Q: The target is a glycosyltransferase subfamily 4-like N-terminal domain-containing protein from Alphaproteobacteria.

Target sequence: MAKILQIIPSLDQINGGVERGTLDIAKELIKVGFQSSLLSSGGEMAEKYKYRGVEHHELNIKKKGVFSYFILKKKIRKILNEIKPDIVHIRSRWPAFCFNKIVKQNRIPLVTTYHGTYSGTNFYPKKKYNSVMTEGDKVITISKFIDDHVRFNFPSTKSKLIQINRGIDTQYFDLNAVTEQKREFIIKTYFI

Starting binder sequence: MTPKQIIAIVLIVELIYALKRRLKRVLKRAKDNPDNPEQMKKDLKEIIEQGKKVDEIKREELS

Structure prediction before any mutation:
Amino acid sequence: MAKILQIIPSLDQINGGVERGTLDIAKELIKVGFQSSLLSSGGEMAEKYKYRGVEHHELNIKKKGVFSYFILKKKIRKILNEIKPDIVHIRSRWPAFCFNKIVKQNRIPLVTTYHGTYSGTNFYPKKKYNSVMTEGDKVITISKFIDDHVRFNFPSTKSKLIQINRGIDTQYFDLNAVTEQKREFIIKTYFI
Amino acid sequence: MTPKQIIAIVLIVELIYALKRRLKRVLKRAKDNPDNPEQMKKDLKEIIEQGKKVDEIKREELS
Repeated sequence: MAKILQIIPSLDQINGGVERGTLDIAKELIKVGFQSSLLSSGGEMAEKYKYRGVEHHELNIKKKGVFSYFILKKKIRKILNEIKPDIVHIRSRWPAFCFNKIVKQNRIPLVTTYHGTYSGTNFYPKKKYNSVMTEGDKVITISKFIDDHVRFNFPSTKSKLIQINRGIDTQYFDLNAVTEQKREFIIKTYFI
Repeated sequence: MTPKQIIAIVLIVELIYALKRRLKRVLKRAKDNPDNPEQMKKDLKEIIEQGKKVDEIKREELS
């Protein structure tokens, strides 16, 4: 069965949107019959999910810097050979900056999630760093606002984008045009 | 299973997870404050749009 690896710097914090989403997706992947793996620096939540069938591999990804960058790139080659994931999903910039090229060099499909507008996108060195979140074979954007931002700043990525809303979008919709039957159909189709 | 099909299923899992969270919030909001129809309209539109994406991915990548 396919093995999905999610990479996140830390699982110390329970209530971060990225951390919570990563852990919840890790459980959902098991429910659909995938092997679910995490790569992080660890934390209490990593140990808790070990007992729920989610594999955890430890690598100190939290530490940023030039030495950390080269150490992490060297270590990830070995870890990918051990894990042998069918897909890697990266949800934050520092792991993406360190690992994206190596994941691609190993011919492993990559998914990246662009989680915010990130500071400095109008300043070229920061824009280049932020662009690592557009390097996936598919790129998830978490709202219409973020999707518009990515399309404007990184227009060559348009064909890879998929908008999967995690927040509230400000579009209006006429509820009078939606019958009770249509509402029930959506609930039954996507929630049972 | 091809790499494209595995990505498609991962994307569907992401979409279904997002839909479940949205529905939970909509139901909680409707229970707590039933007199906010504009927010309900926005949430329902997003549910419909994300549901269409699930169907599109299934049709294009998994059929």

A: Every structure and outcome here is a computed prediction, and none rests on measurement.

Q: The first step is E14Y. Binder E14, in the first helix, lies against the target's I25 and I140 and forms a salt bridge with its R91. Can the edit be regarded as beneficial for engaging the target?

A: No, it is predicted to be detrimental, so E14 stays. The tyrosine keeps the isoleucine contacts and hydrogen-bonds to target H89, but the R91 bridge is gone. As the binder shifts, its I57 meets target I162 and its K20 loses a salt bridge to target E28. A neutral ring probably cannot replace a negative charge beside R91.

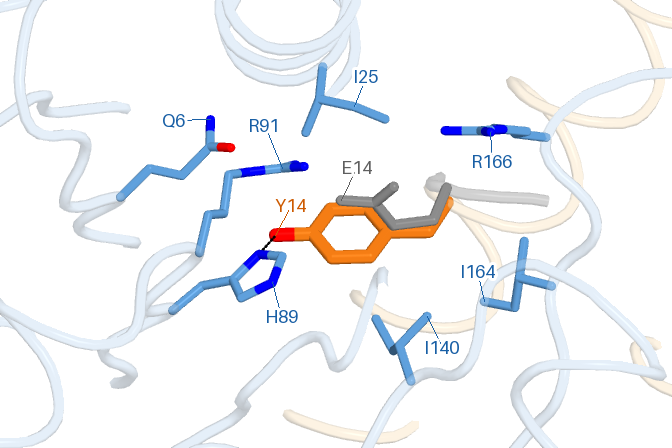
E14Y near target I25, H89, R91 and I140, with the old side chain in gray, the new one in orange and target residues in blue. Only one of the repeated predictions is pictured each time, with dashes for its possible hydrogen bonds; the discussion ignores those that don't recur across predictions.

Q: Binder K20, further along that helix, pairs with target E28 and touches target F191. Does K20M weaken binding?

A: No, predicted binding looks unaffected, and the edit is dropped. In a shifted pose, methionine rests on target L175, R183 and I186. Binder I12 and I16 reach target F191, and binder Y17 reaches target L175. The added nonpolar contact may offset the lost charge pair.

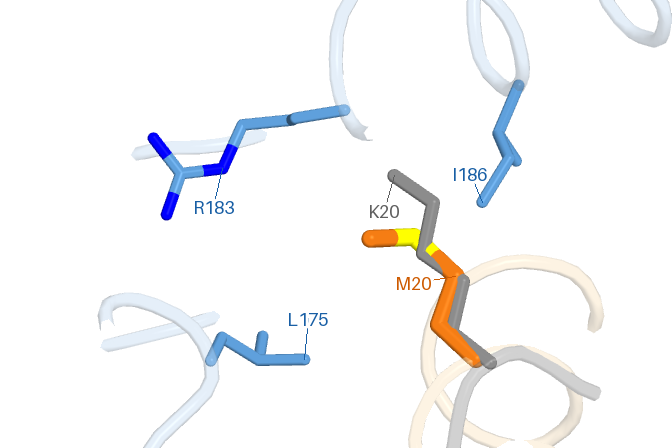
K20M with target L175, R183 and I186, the old binder overlaid on the new pose.

Q: Binder R22, also in the first helix, sits against target G167 and hydrogen-bonds to its backbone. With R22N, is binding tightened or loosened?

A: Tightened, by the look of the prediction, and this becomes the best design so far. The asparagine hydrogen-bonds to the backbone of target N165 and rests on I168. A short amide may fit this loop better than a long, charged arginine. The binder also moves and loses the bridge from its K20 to target E28, which suggests that pair is dispensable.

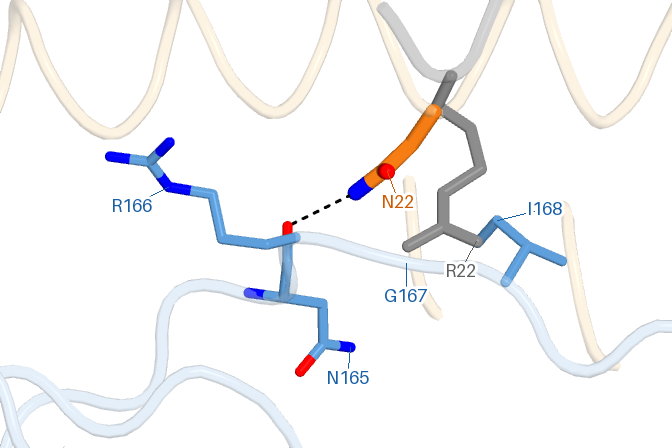
R22N beside target N165, R166, G167 and I168.

Q: With N22 in place, binder M40 in the second helix has no lasting hold on the target. Can M40I be regarded as beneficial?

A: No, it is inconsequential in the prediction and is not kept. Isoleucine makes no stable contact either. Methionine touched target L175 in the starting pose, but that contact had already lapsed, so there is probably little to lose.

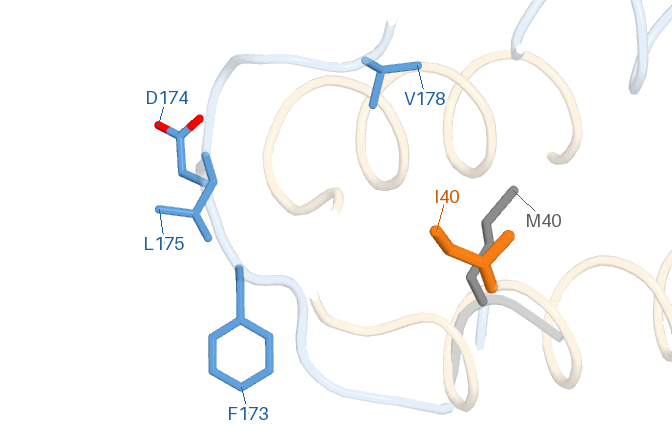
M40I with target F173, L175 and V178.

Q: Binder R21, in the first helix, only grazes target D24 and F191. Does R21L weaken binding?

A: No, computed binding looks unaffected, so arginine stays. Leucine just brushes target R166, and a shift in pose restores the bridge between binder K20 and target E28. Regaining it brings no net benefit, another sign that it matters little.

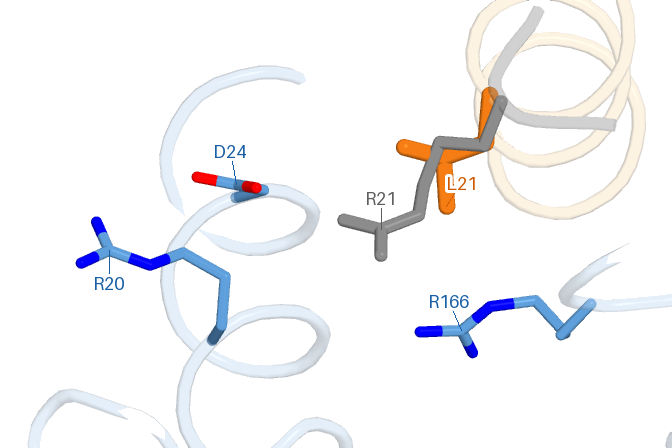
R21L near target R20, D24 and R166.

Q: Binder N36 lies in the loop between the helices, with no steady target contact. With N36G, is binding tightened or loosened?

A: Loosened, and by a large margin in the prediction, so the edit is rejected. Glycine makes no steady contact either, and the pose changes. The contacts do not explain the loss. Asparagine often caps the start of a helix, whereas glycine adds flexibility, so the edit may unsettle the turn that positions the two helices.

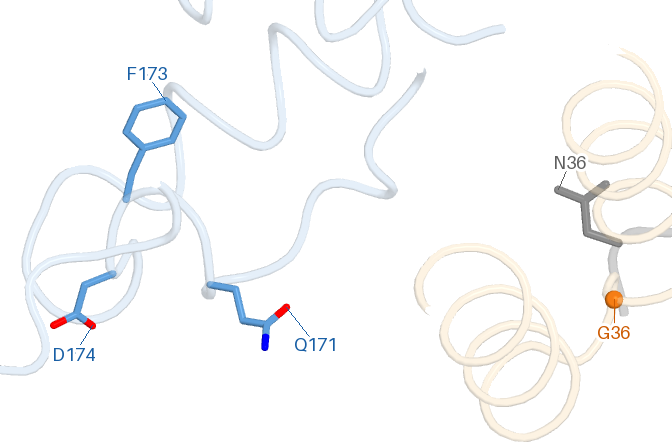
N36G with target Q171, F173 and D174.

Q: Binder A30, late in the first helix, makes only glancing contact with target F173. Is A30I beneficial?

A: No, it is predicted to be inconsequential, and alanine remains. The larger isoleucine finds no stable partner on the target, so its extra nonpolar surface apparently goes unused.

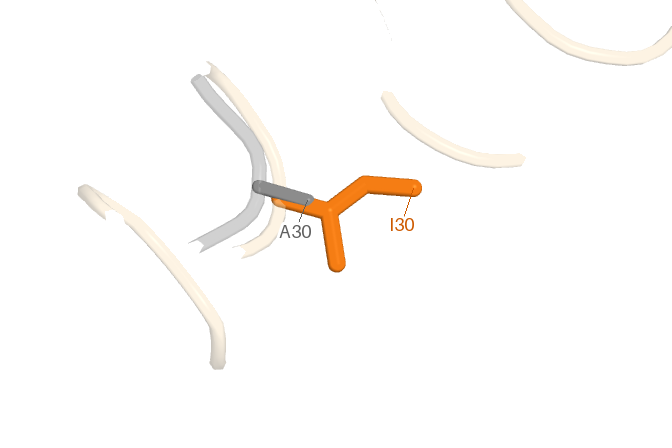
A30I, with the old binder overlaid on the new pose and no target residue near enough to show.

Q: Binder L23, in the first helix, rests against target I186 and I187. Does L23I weaken binding?

A: No, modelled binding looks unaffected, and leucine is retained. Isoleucine leans on target Y190 instead. One hydrophobic contact near the end of the target chain seems to serve about as well as another.

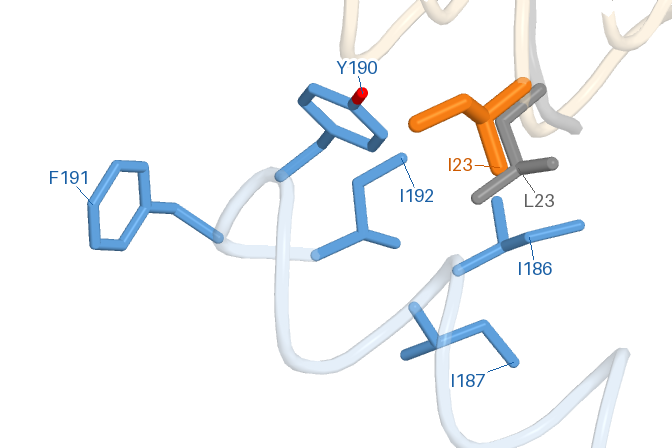
L23I with target I186, I187 and Y190.

Q: Binder V13, in the first helix, nestles against E28, L29 and V32 on a target helix. With V13A, is binding tightened or loosened?

A: Seemingly neither, according to the prediction, so valine stays. Alanine holds on to L29 alone. The binder resettles, bringing its E14 against target H89 and its Y17 against target G21, while its V26 leaves target I168 and its Q50 leaves target N165. These gains and losses may roughly cancel.

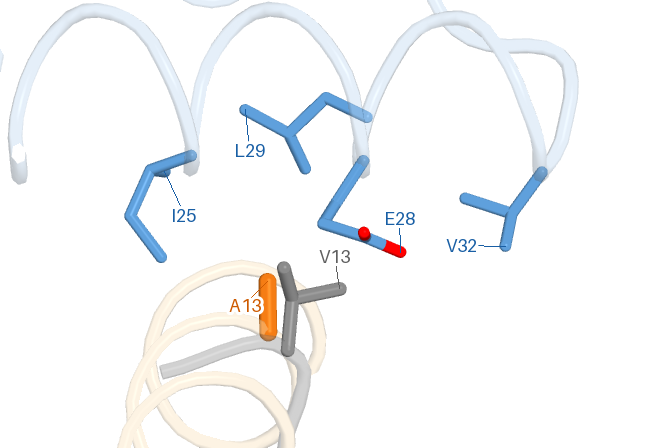
V13A facing target E28, L29 and V32.

Q: Binder L11, in the first helix, lies on the target's strand residues K138, I140 and I162. Can L11I be regarded as beneficial?

A: No, the computed effect is inconsequential, and the edit is set aside. Isoleucine touches the same residues. This patch appears to accept either shape of a medium-sized hydrophobic side chain.

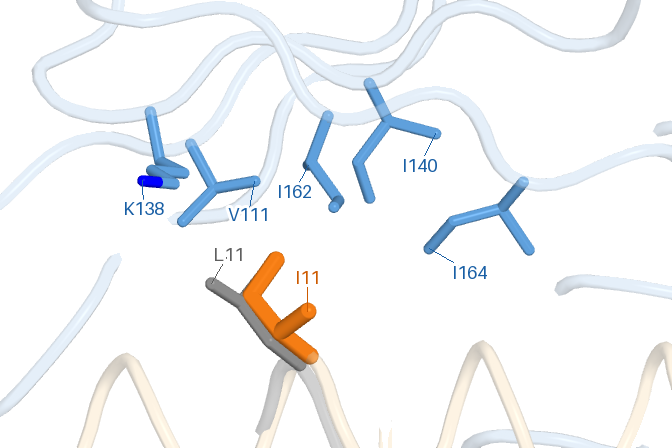
L11I against target K138, I140 and I162.

Q: Binder K52, in the second helix, has no persistent contact with the target. Does K52Q weaken binding?

A: No, binding looks unaffected in the prediction, and lysine stays. Glutamine finds no partner either, though the pose moves and binder Q50 comes off target N165. Neither that contact nor the charge at position 52 seems essential.

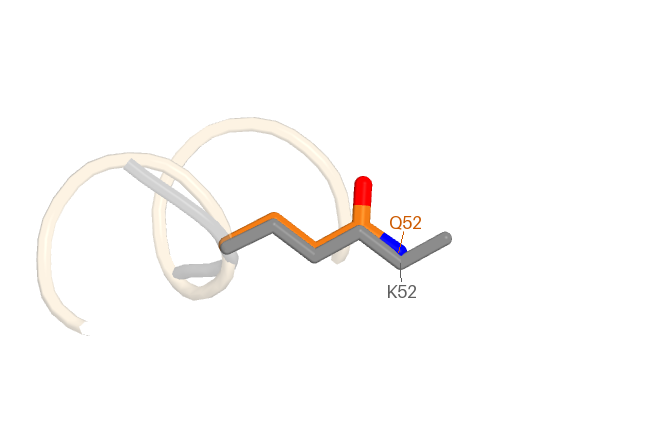
K52Q, with the old binder superimposed on the new pose and no target residue within drawing range.

Q: Binder K31, at the end of the first helix, makes no regular contact with the target. With K31M, is binding tightened or loosened?

A: Seemingly neither, as modelled, so the edit is not carried forward. Methionine also stays clear of the target, probably leaving its hydrophobic side chain nothing to bury against.

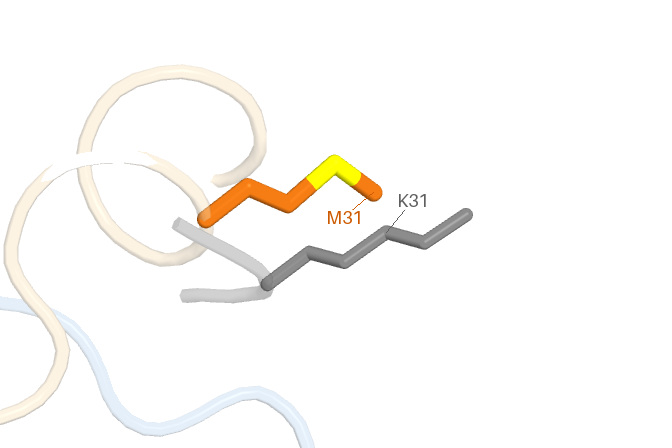
K31M, with no target residue close enough to appear.

Q: The next step returns to binder R21 and its faint contact with target D24 and F191. Is R21K beneficial?

A: No, it is expected to be inconsequential, and R21 remains. Lysine keeps the positive charge and only skims D24. Since leucine also made little difference, this position seems too loosely engaged for charge or shape to count for much.

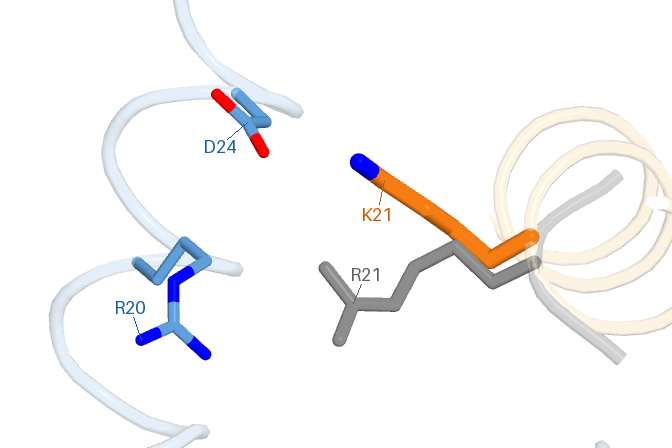
R21K near target R20 and D24.

Q: Binder K53, in the second helix, hydrogen-bonds to the backbone of target Q163. Does K53H weaken binding?

A: Yes, it is predicted to, so lysine is kept. Histidine hardly reaches Q163, the hydrogen bond disappears and the pose shifts. Lysine's long, flexible side chain can probably deliver a donor to this strand where a shorter, stiffer one cannot.

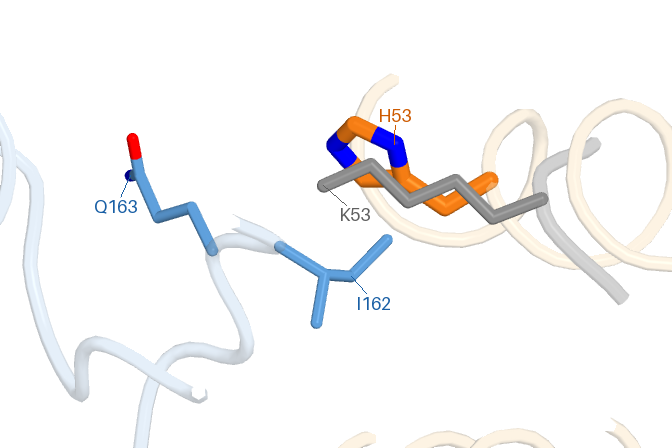
K53H beside target I162 and Q163.

Q: Binder R29, in the first helix, lies against target I168 and F173 and hydrogen-bonds to the I168 backbone. With R29N, is binding tightened or loosened?

A: Seemingly neither, in the prediction, and arginine stays. Asparagine has no steady contact, and binder V26 slips off target I168 too. The contacts do not explain why this costs so little, though they may simply be peripheral. Evidently, not every backbone hydrogen bond carries the same weight.

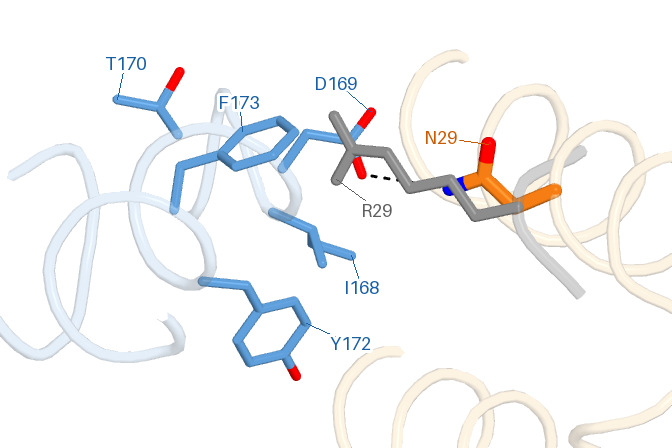
R29N with target I168, D169 and F173.

Q: Binder D55, in the second helix, has no stable contact with the target. Can D55I be regarded as beneficial?

A: Yes, it is predicted to be beneficial, and it joins R22N in the best design so far. The pose shifts, but isoleucine makes no stable contact either, so the contacts do not account for the gain. Aspartate is poorly suited to the middle of a helix, and replacing it may steady the binder's fold.

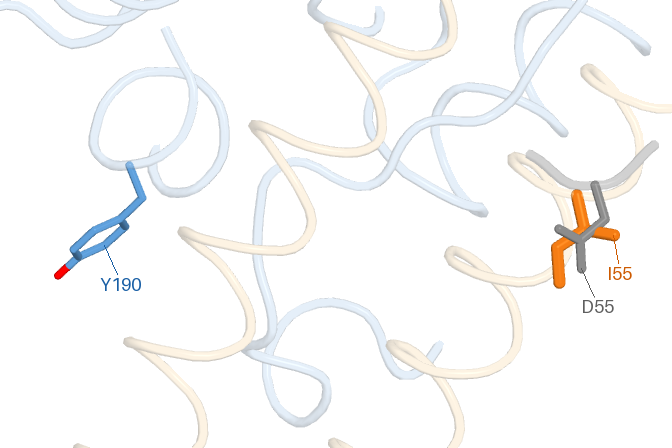
D55I with target Y190.

Q: Binder K28, in the first helix, does not consistently touch the target. Does K28R weaken binding?

A: No, predicted binding looks unaffected, and the edit is left out. Arginine preserves the charge and likewise finds no partner. The pose moves, and binder R25 and R29 stop resting on target I168, again suggesting that these outer contacts contribute little.

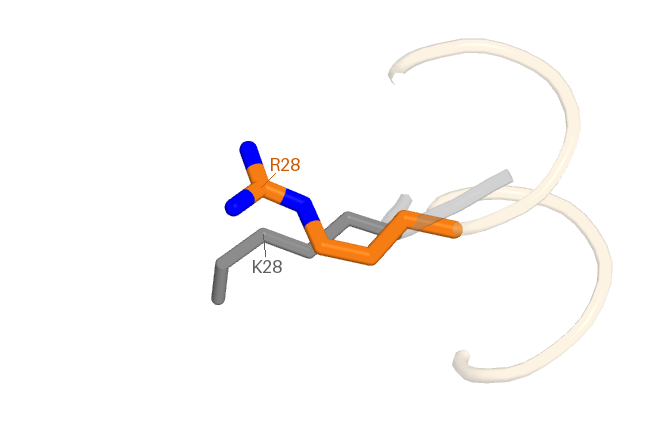
K28R, with no target residue near enough to be drawn.

Q: Binder I6, early in the first helix, sits against target A2, D86 and I87. With I6Q, is binding tightened or loosened?

A: Loosened, by the look of the prediction, so isoleucine stays. Glutamine keeps only the contact with A2. A polar amide is probably a poor substitute for a branched hydrocarbon against target I87.

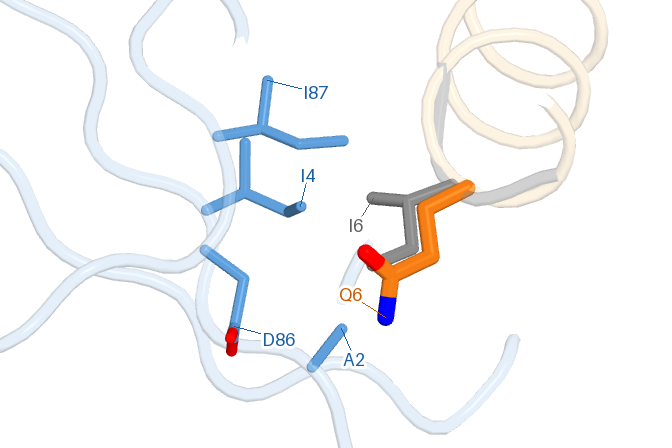
I6Q near target A2, D86 and I87.

Q: Which design is best overall?

A: The one carrying R22N and D55I. It is predicted to bind better than the starting design, and its interface is modelled with confidence.

Final binder sequence: MTPKQIIAIVLIVELIYALKRNLKRVLKRAKDNPDNPEQMKKDLKEIIEQGKKVIEIKREELS

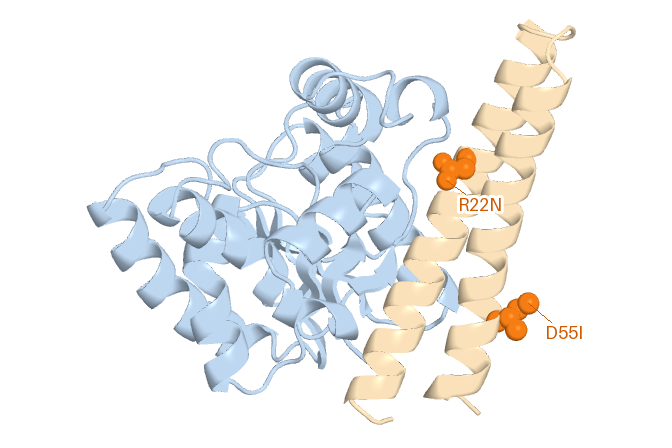
The final complex, with the target in pale blue, the binder in pale orange and the R22N and D55I side chains as orange spheres.

Q: What does this target want from a binder?

A: The predictions favor a hydrophobic face along the first helix. Binder I6, I7 and V10 cover target I87, binder L11 lies on target I140 and I162, and binder I9, V13 and L15 meet target F34, L29 and I164, respectively. Of these, only positions 6, 11 and 13 were varied. Position 6 prefers isoleucine to glutamine, while 11 tolerates isoleucine and 13 tolerates alanine.

Around that face, the predictions favor well-placed polar groups: glutamate at binder position 14 for target R91, a short amide at 22 for the backbone of target N165 and G167, and a long donor such as lysine at 53 for the backbone of target Q163. Binder Y17 also hydrogen-bonds to target D24, though its importance is untested. Away from the interface, they favor asparagine at 36 and isoleucine over aspartate at 55, perhaps for the sake of the binder's own shape.

The edits tried at binder positions 20, 21, 23, 28 to 31, 40 and 52 make little predicted difference. What the predictions argue against is a polar residue at 6, trading the charge at 14 for an aromatic ring, shortening the donor at 53 and, most strongly, glycine at 36 in the connecting loop.